Engineer: The surface this nanobody covers on cytidine deaminase from Parabasalia is largely loops, with aromatic side chains in one patch and several aspartates in another.

The target sequence is: MAYHTSDEDIKRLFEVASAKKVNSYSPYSHFRVSAALLCRDGSIINGVNVENCSYPNGCCAERSAIYSAISQGYKDFVAILITSDMKDDFIYPCGMCRQVIAEWGNLEVISTKADGKEIKRYHISDLLPEASTPADLTK

The starting nanobody is: QVQLVESGGGLVQPGGSLRLSCAASRSLSRFDSMGWYRQAPGKERESVASHIVDVDDYYADSVKGRFTISRDNAKNTVYLQMNSLKPEDTAVYYCTTLSKISREFSWGQGTQVTVSS

Here is the predicted structure of the unmutated complex.
């Protein structure tokens, strides 16, 4: 059964992501994105987008959160919340981030507007139905 | 892959005006951010102005009130209107975009603006 994030945990995730959005390094686009990754044990790991003047070296908030979590020894992820400065529109993971998220399971993906009051909920399988999987590598 | 081609640079006297253009190879609706960046000789690159979807436009403090970013969606073109130009505005100006889907950040090749004093 796919994970369903409680309303209380959605609030916790948004509070972390929103508070850390100020740490975004986006001097080139000025588009701030923040993510909060929920582990099964209740731990929350934040990531923000980090731009680089050389395109290949930049990192989206979602990947920053996952890479940080792995580096700190967390391995059992259940949900990720993503927010930005957009007041009237929802942010979604880019294609590269969708594939990175999908590696760790069918995580719930929660997108919010800047104030966190309106949300959209997906599982990563809804956003990347043809995702590469470890099984594809053995074919 | 987005291609960006800048034009409209040149030599201008202090107090003068120029309008830079950046033609994109894709619809502007594909970008979360479209903007202008500059680099003067011996100086660090700096962001000048950005149109950010659903957020107020960004302007560097040094250009506020003098520069205006705009766009023409039908022509897939972003503009930078530069008024009251100063010698310190002399730089190569680059058009920049951030793709909504790939979050790929792209640059043009740049156009030289020289303000002679």
């Amino acid at each position: 059964m796919a994970y369903h994030t409680s309303d209380e945990d959605i609030k916790r995730l948004f509070e972390v992501a929103s508070a850390k959005k100020v740490n975004s390094y986006s001097p080139y686009s000025h588009f701030r994105v923040s993510a909060a990754l929920l582990c099964r044990d209740g731990s929350i790991i934040n990531g923000v987008n980090v731009e680089n003047c050389s395109y290949p070296n930049g990192c989206c908030a979602e990947r920053s959160a996952i890479y940080s979590a792995i580096s700190q020894g967390y391995k059992d992820f259940v949900a990720i919340l993503i927010t930005s400065d957009m007041k009237d529109d929802f942010i979604y993971p880019c294609g590269m981030c969708r594939q990175v998220i999908a590696e760790w399971g069918n995580l719930e993906v929660i997108s919010t507007k800047a104030d966190g009051k309106e949300i959209k909920r997906y599982h990563i399988s809804d956003l990347l139905p043809e995702a590469s999987t470890p099984a594809d590598l053995t074919k | 892959q987005v291609q960006l081609v800048e034009s409209g640079g040149g030599l201008v006297q202090p107090g003068g005006s120029l309008r830079l253009s950046c033609a994109a190879s894709r619809s502007l609706s594909r970008f979360d951010s479209m903007g202008w960046y500059r680099q003067a000789p011996g100086k660090e690159r700096e962001s000048v102005a950005s149109h950010i979807v659903d957020v107020d436009d960004y302007y560097a403090d040094s250009v506020k009130g003098r520069f205006t970013i705009s766009r023409d969606n039908a022509k897939n073109t972003v503009y930078l209107q530069m008024n009251s130009l100063k010698p310190e505005d002399t730089a190569v100006y680059y058009c920049t975009t951030l793709s909504k889907i790939s979050r790929e950040f792209s640059w043009g090749q740049g156009t030289q603006v020289t303000v002679s004093s």

Analyst: Every structure and outcome here is computed, and none is measured in a lab. Numbering is sequential along each chain, not by an antibody scheme. Each trial is built on and compared with the best design so far, the template.

Engineer: In which direction does Val53 to Ile, in CDR2, push binding?

Analyst: Nowhere; predicted binding stays put, as does the template. Val53 only grazes target Met86, and the variant's pose is too uncertain to show what isoleucine does.

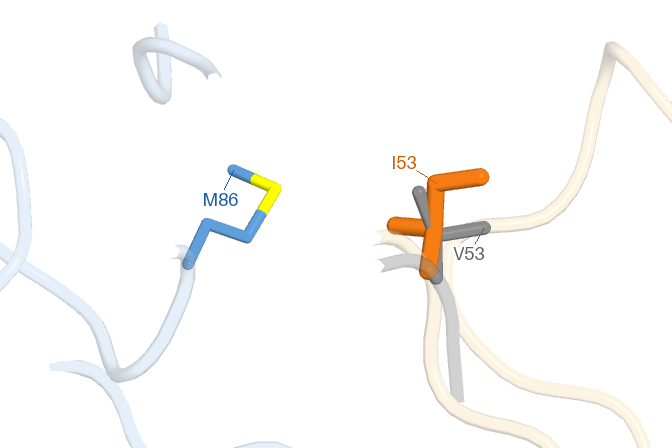
Val53 to Ile near target Met86, with the old side chain gray, the new one orange and the target's residues blue. These views use one predicted model apiece and draw its polar contacts as dashes; the discussion ignores those that don't recur across predictions.

Engineer: Is Ile101 to Val, in CDR3, deleterious to binding?

Analyst: No, it is predicted to be neutral and is not kept. Either side chain merely brushes target Cys94 and Gly95, so there is probably little to lose.

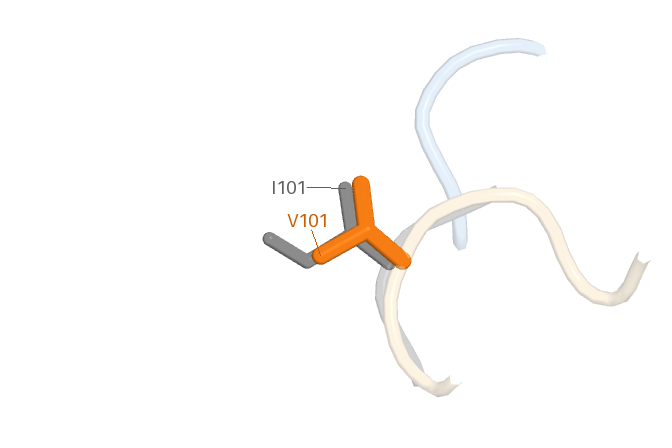
Ile101 to Val, with no target residue close enough to draw.

Engineer: Does Phe105 to Met, in CDR3, weaken binding?

Analyst: No, modelled binding looks unaffected, so the template stands. Phenylalanine rests against target Tyr28, and flexible, hydrophobic methionine preserves that contact while reaching Ser29.

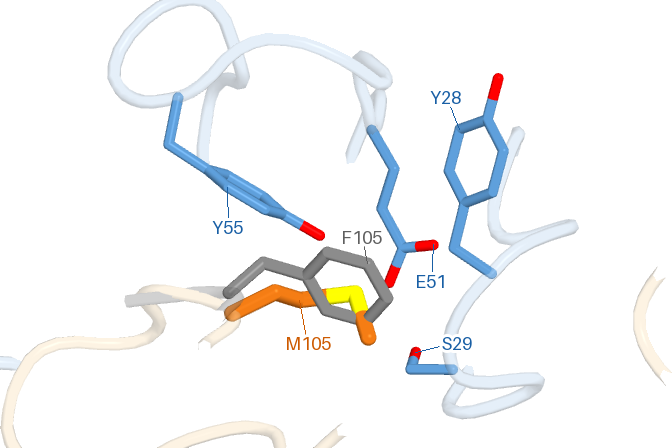
Phe105 to Met, with target Tyr28, Ser29, Glu51 and Tyr55.

Engineer: True or false: Asp54 to Lys, in CDR2, would favor binding.

Analyst: False; it is predicted to disfavor binding, so Asp54 stays. Although it sits near the like-charged target Asp88, the aspartate hydrogen-bonds to the backbone of Lys87, Asp88 and Asp89. Lysine probably cannot reproduce that fit, though the variant has no reliable pose.

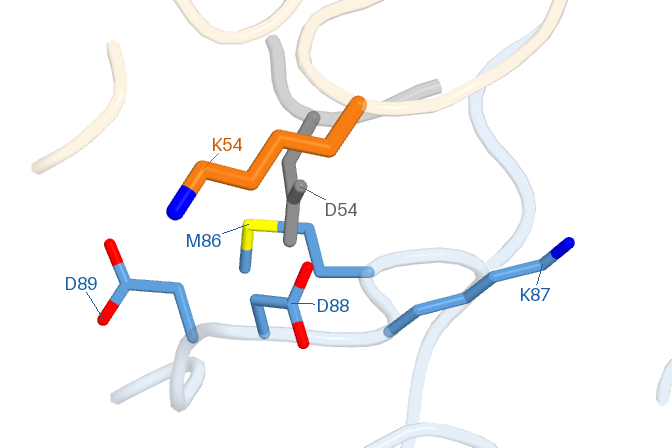
Asp54 to Lys beside target Met86, Lys87, Asp88 and Asp89.

Engineer: Is the variant with Ser33 to Asn in CDR1, Val53 to Ala in CDR2 and Glu104 to Thr in CDR3 a poorer binder?

Analyst: No, an equivalent binder by prediction, and it is not adopted. Asn33 retains serine's hydrogen bond to the target Ser29 backbone, while positions 53 and 104 let go of target Met86 and Tyr55. The pose shifts, trading other contacts for no apparent net gain.

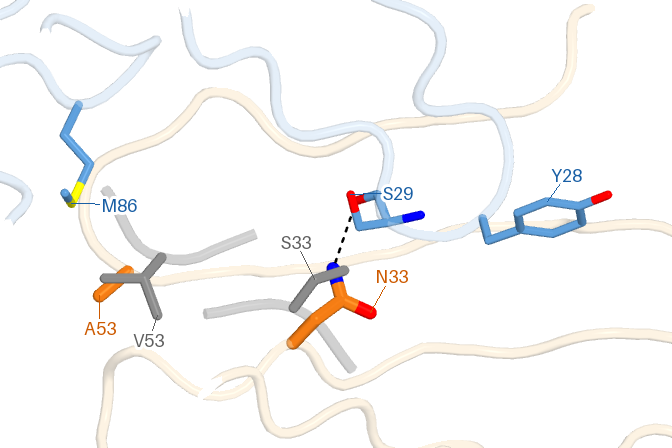
Ser33 to Asn and Val53 to Ala, with target Tyr28, Ser29 and Met86.

Engineer: Does combining Val55 to Met in CDR2 with Ser102 to Phe and Arg103 to Phe in CDR3 improve binding, or is it a liability?

Analyst: It's a predicted liability and is dropped. In the template, Val55 contacts target Asp85, Ser102 grazes Cys94, and Arg103 makes a salt bridge to target Glu62 and a hydrogen bond to the Tyr92 backbone. Phenylalanine's ring can make neither, but with three changes and an uncertain pose, the cause is unresolved.

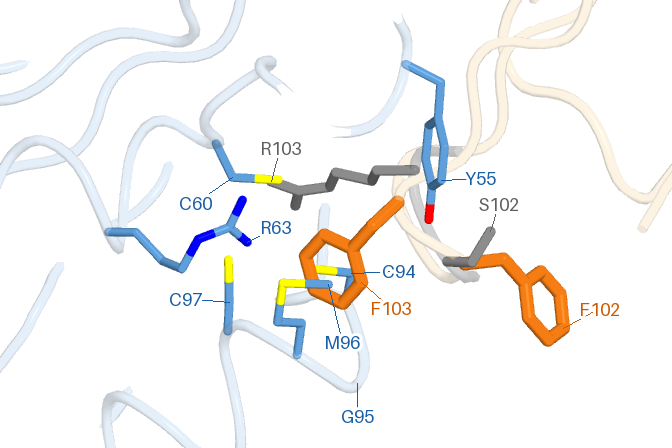
Arg103 to Phe and Ser102 to Phe laid onto the earlier pose, with target residues including Tyr55, Cys60 and Cys94.

Engineer: In which direction does Ile101 to Arg push binding?

Analyst: Nowhere, the prediction says, and Ile101 stays. Arginine skims target Cys94 and Gly95 just as isoleucine does, which suggests a tolerant position at the rim.

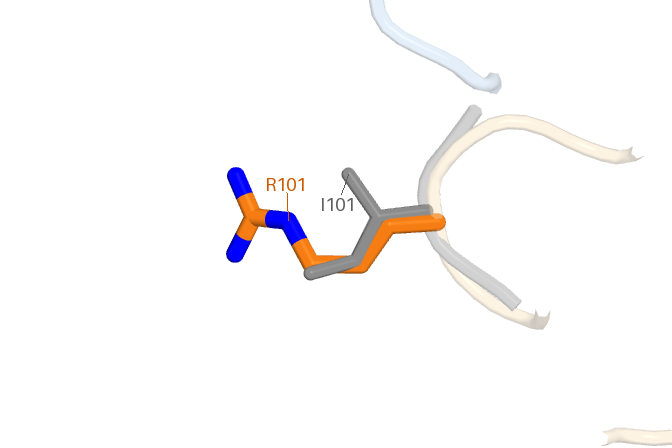
Ile101 to Arg, with no target residue close enough to draw.

Engineer: Is Thr96 to Ile with Phe105 to Met, both in CDR3, deleterious?

Analyst: No; the pair is predicted to be advantageous and enters the template. Thr96 hardly reaches target Tyr28, whereas Ile96 presses a hydrophobic side chain against it. Met105 keeps target Tyr28 and adds Glu51. Since Met105 alone is neutral, Ile96 probably supplies the gain, perhaps with methionine's help.

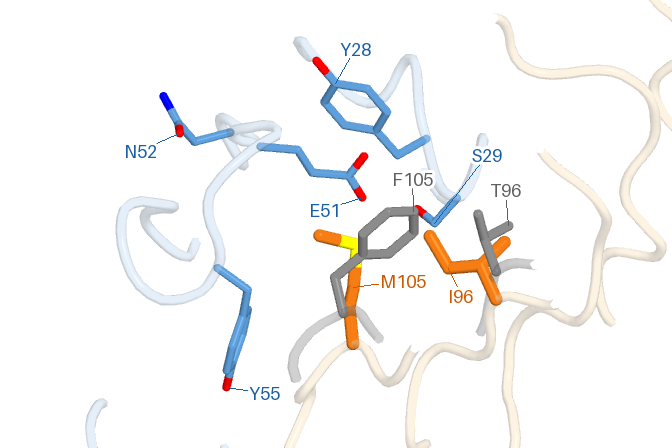
Phe105 to Met and Thr96 to Ile, with target residues including Tyr28 and Glu51.

Engineer: Do Ser50 to Thr in CDR2, plus Leu98 to Ile and Arg103 to Ile in CDR3, weaken binding?

Analyst: No, they strengthen predicted binding, and all are carried forward. The pose shifts, and Thr50 settles against target His30, which serine only brushes. Position 98 keeps target Ser29 and exchanges Phe31 for Tyr28 and Tyr55. Ile103 gives up arginine's salt bridge to lie against target Tyr55 and Pro56. Hydrophobic contact with these rings may repay that loss, though this trial cannot divide the credit.

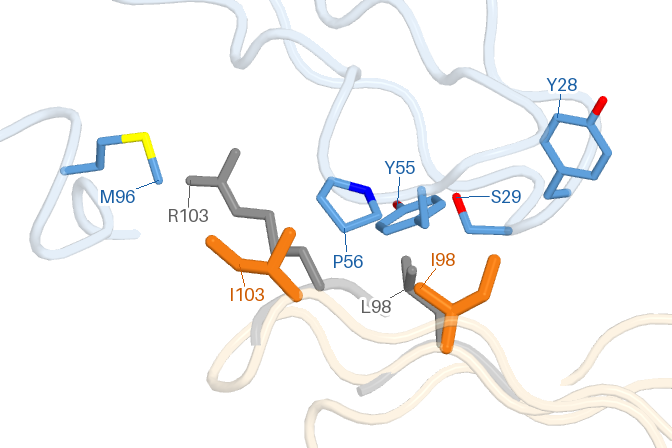
Arg103 to Ile and Leu98 to Ile, the old binder laid onto the new pose, with target residues including Tyr28, Tyr55 and Pro56.

Engineer: True or false: Thr50 to Ser with Tyr58 to Arg, both in CDR2, would favor binding.

Analyst: False; they would strongly disfavor it, by prediction, so the template holds. Thr50 and Tyr58 both lean on target His30, and the variant cannot be placed reliably. Disturbing two supports of that histidine may be the cause, but their shares are unknown.

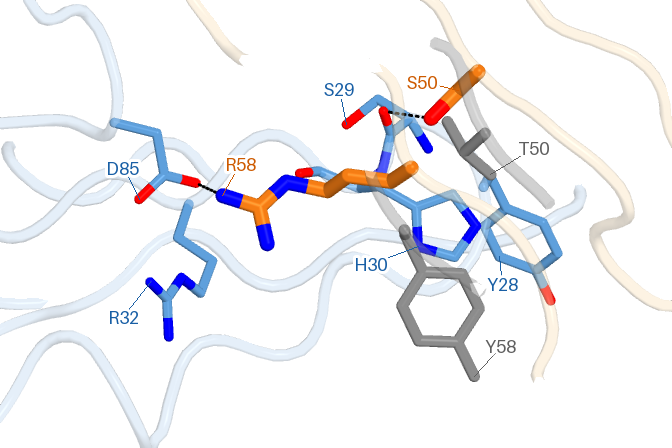
Tyr58 to Arg and Thr50 to Ser, with target residues including His30 and Arg32.

Engineer: Is the Ile103 to Arg variant a poorer binder than the template?

Analyst: Yes, a poorer binder as modelled, so Ile103 remains. Arginine leaves target Tyr55 and Pro56 for Phe31 and Cys94 without recovering its salt bridge to Glu62. This single reversal suggests that a compact hydrophobic side chain suits the present pose better.

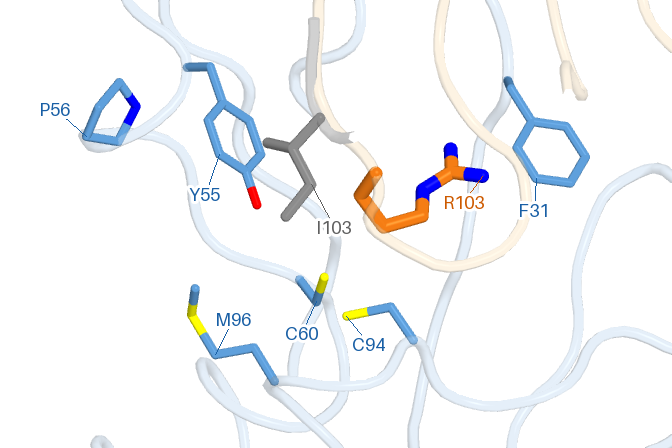
Ile103 to Arg, with target residues including Phe31, Tyr55, Pro56 and Cys94.

Engineer: Does the set of Asp54 to Phe, Ile98 to Leu and Lys100 to His, spanning CDR2 and CDR3, improve binding, or is it a liability?

Analyst: It's a large predicted liability and is set aside. Phe54 loses aspartate's hydrogen bonds to the target backbone, and His100 loses lysine's salt bridge to target Glu51 and hydrogen bond to Tyr55. Leu98 keeps the same partners as isoleucine. The polar losses are plausible causes, though none is isolated.

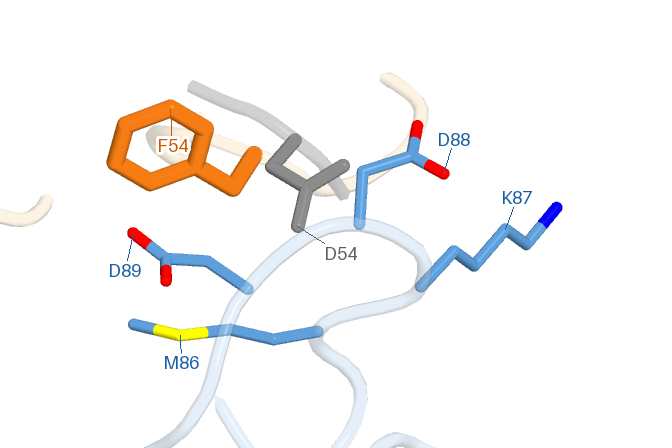
Asp54 to Phe beside target Met86, Lys87, Asp88 and Asp89.

Engineer: In which direction does Ser102 to Arg, in CDR3, push binding?

Analyst: Upward in the prediction, and Arg102 joins the template. Neither residue touches the target consistently, so direct contacts don't explain it. Elsewhere, binder Ile52 gains target His30 and binder Lys100 gains target Phe31, while binder Arg30 loses a salt bridge to target Asp89.

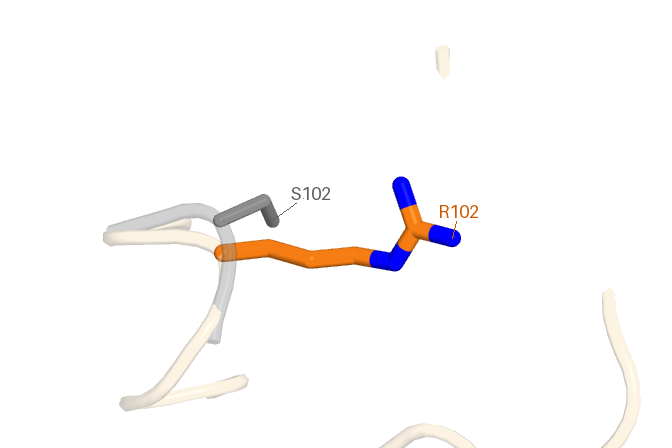
Ser102 to Arg, with no target residue close enough to draw.

Engineer: Is Val53 to Tyr deleterious to binding?

Analyst: No; it is computed to be advantageous and is kept. Where valine scarcely meets target Met86, tyrosine lies against Met86 and Asp89 and hydrogen-bonds to the latter. Its reach and hydroxyl probably offer what isoleucine and alanine lack, although those trials use an earlier template. The gain comes despite binder Ser33 losing its hydrogen bond to target Ser29.

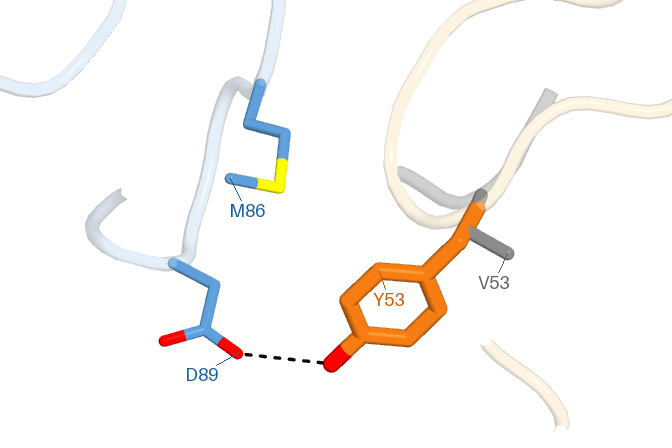
Val53 to Tyr, with target Met86 and Asp89.

Engineer: Do Asp54 to Glu, Tyr58 to Asn and Ile96 to Val together weaken binding?

Analyst: Yes, predicted binding falls sharply, and none is retained. Glu54 keeps the charge and a backbone-to-backbone bond with target Lys87, but loses aspartate's other hydrogen bonds to that loop, perhaps because it is too long. Asn58 still contacts target His30, while the shorter Val96 loses Tyr28. Any of the three could contribute.

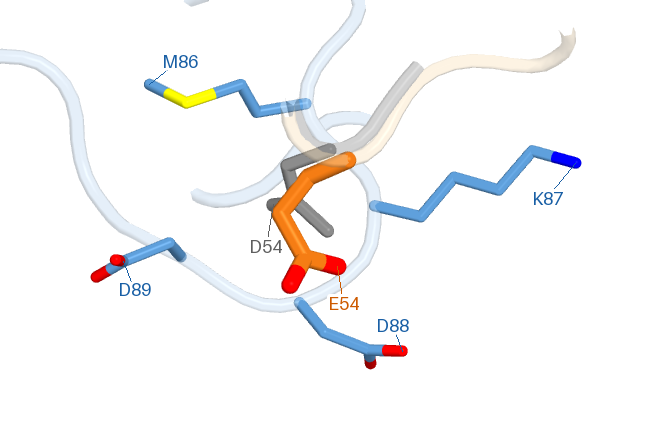
Asp54 to Glu beside target Met86, Lys87, Asp88 and Asp89.

Engineer: True or false: Val55 to Pro, in CDR2, would favor binding.

Analyst: False; it is expected to disfavor binding greatly, so Val55 stays. Valine nestles among target Phe31, Asp85 and Met86, whereas proline meets Asp85 and Lys87. Binder Asp54 also loses its backbone-to-backbone bond with target Lys87, and binder Tyr53 its packing against Asp89. Proline's rigid ring probably distorts this stretch of CDR2.

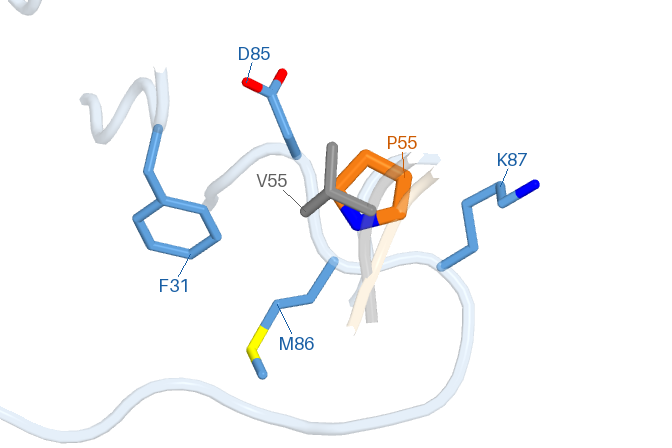
Val55 to Pro, with target Phe31, Asp85, Met86 and Lys87.

Engineer: Is the variant with Asp54 to Tyr and Lys100 to Tyr a poorer binder?

Analyst: Yes, a far poorer one by prediction, leaving the template unchanged. Of aspartate's hydrogen bonds, Tyr54 retains only the main-chain link to target Lys87, and neighboring Tyr53 loses its bond to target Asp89. Position 100 leaves target Phe31 and just skims Cys60 and Tyr92. A ring at 54 may disrupt the loop's fit, but the two changes are not separated.

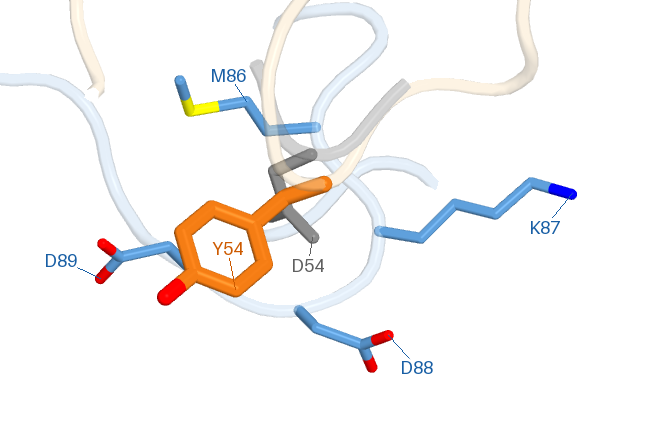
Asp54 to Tyr beside target Met86, Lys87, Asp88 and Asp89.

Engineer: Does Tyr58 to Asp improve binding, or is it a liability?

Analyst: It's a liability in the prediction, and Tyr58 is retained. Aspartate still touches target His30 and even adds a hydrogen bond to it. Tyrosine's broad ring is probably worth more than that bond, which fits the losses in the variants carrying arginine or asparagine here.

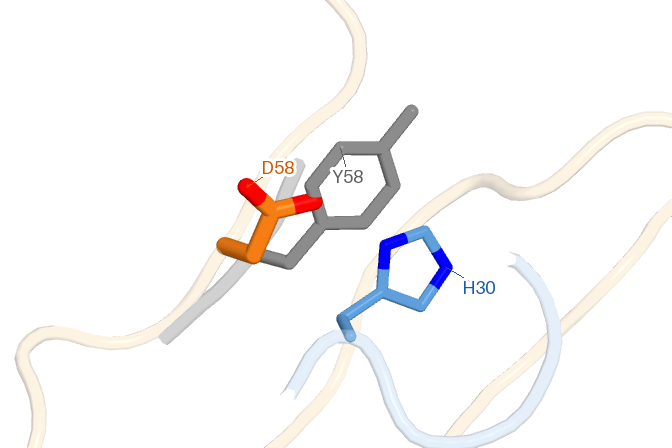
Tyr58 to Asp beside target His30.

Engineer: Which design is best overall?

Analyst: The template as it stands after Val53 to Tyr, which also carries Ser50 to Thr, Thr96 to Ile, Leu98 to Ile, Ser102 to Arg, Arg103 to Ile and Phe105 to Met. It is predicted to bind far better than the start, with a confidently modelled interface.

Its sequence is: QVQLVESGGGLVQPGGSLRLSCAASRSLSRFDSMGWYRQAPGKERESVATHIYDVDDYYADSVKGRFTISRDNAKNTVYLQMNSLKPEDTAVYYCITISKIRIEMSWGQGTQVTVSS

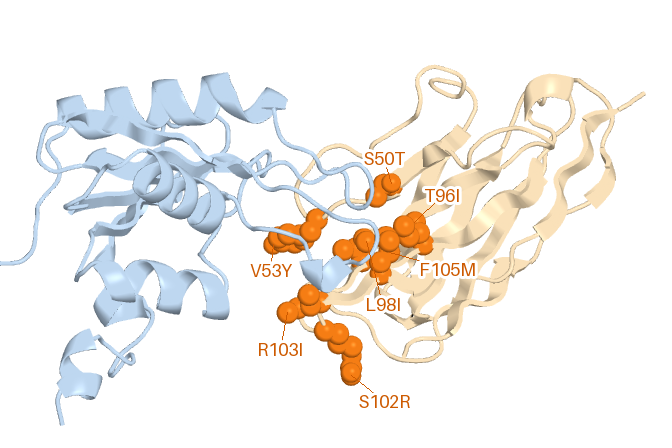
The whole final complex, target pale blue and binder pale orange, with side chains that differ from the start as orange spheres.

Engineer: So what does this target want from a binder?

Analyst: Around target Tyr28, Tyr55 and Pro56, the predictions favor aliphatic side chains from CDR3: Ile96, Ile98, Ile103 and Met105, with the clearest evidence at 96 and 103. At target His30 they favor an aromatic Tyr58, accompanied by binder Thr50 and Ile52. The framework adds hydrogen bonds from Ser47 to target His30 and from Tyr37 to the target Pro27 backbone.

Along the target loop from Asp85 to Asp89, they favor three CDR2 residues: a tyrosine at 53 that both packs and hydrogen-bonds, a short aspartate at 54 that grips the backbone, and a small hydrophobic valine at 55. Arg102 is favored too, for no clear structural reason, while position 101 appears tolerant.

They argue against proline at binder position 55, giving up the ring at 58, and restoring arginine at 103. Every variant replacing Asp54 also fares worse, though only lysine is tried alone. Even on this acidic loop, the predictions appear to favor matching the backbone's hydrogen bonds over simply offering the opposite charge.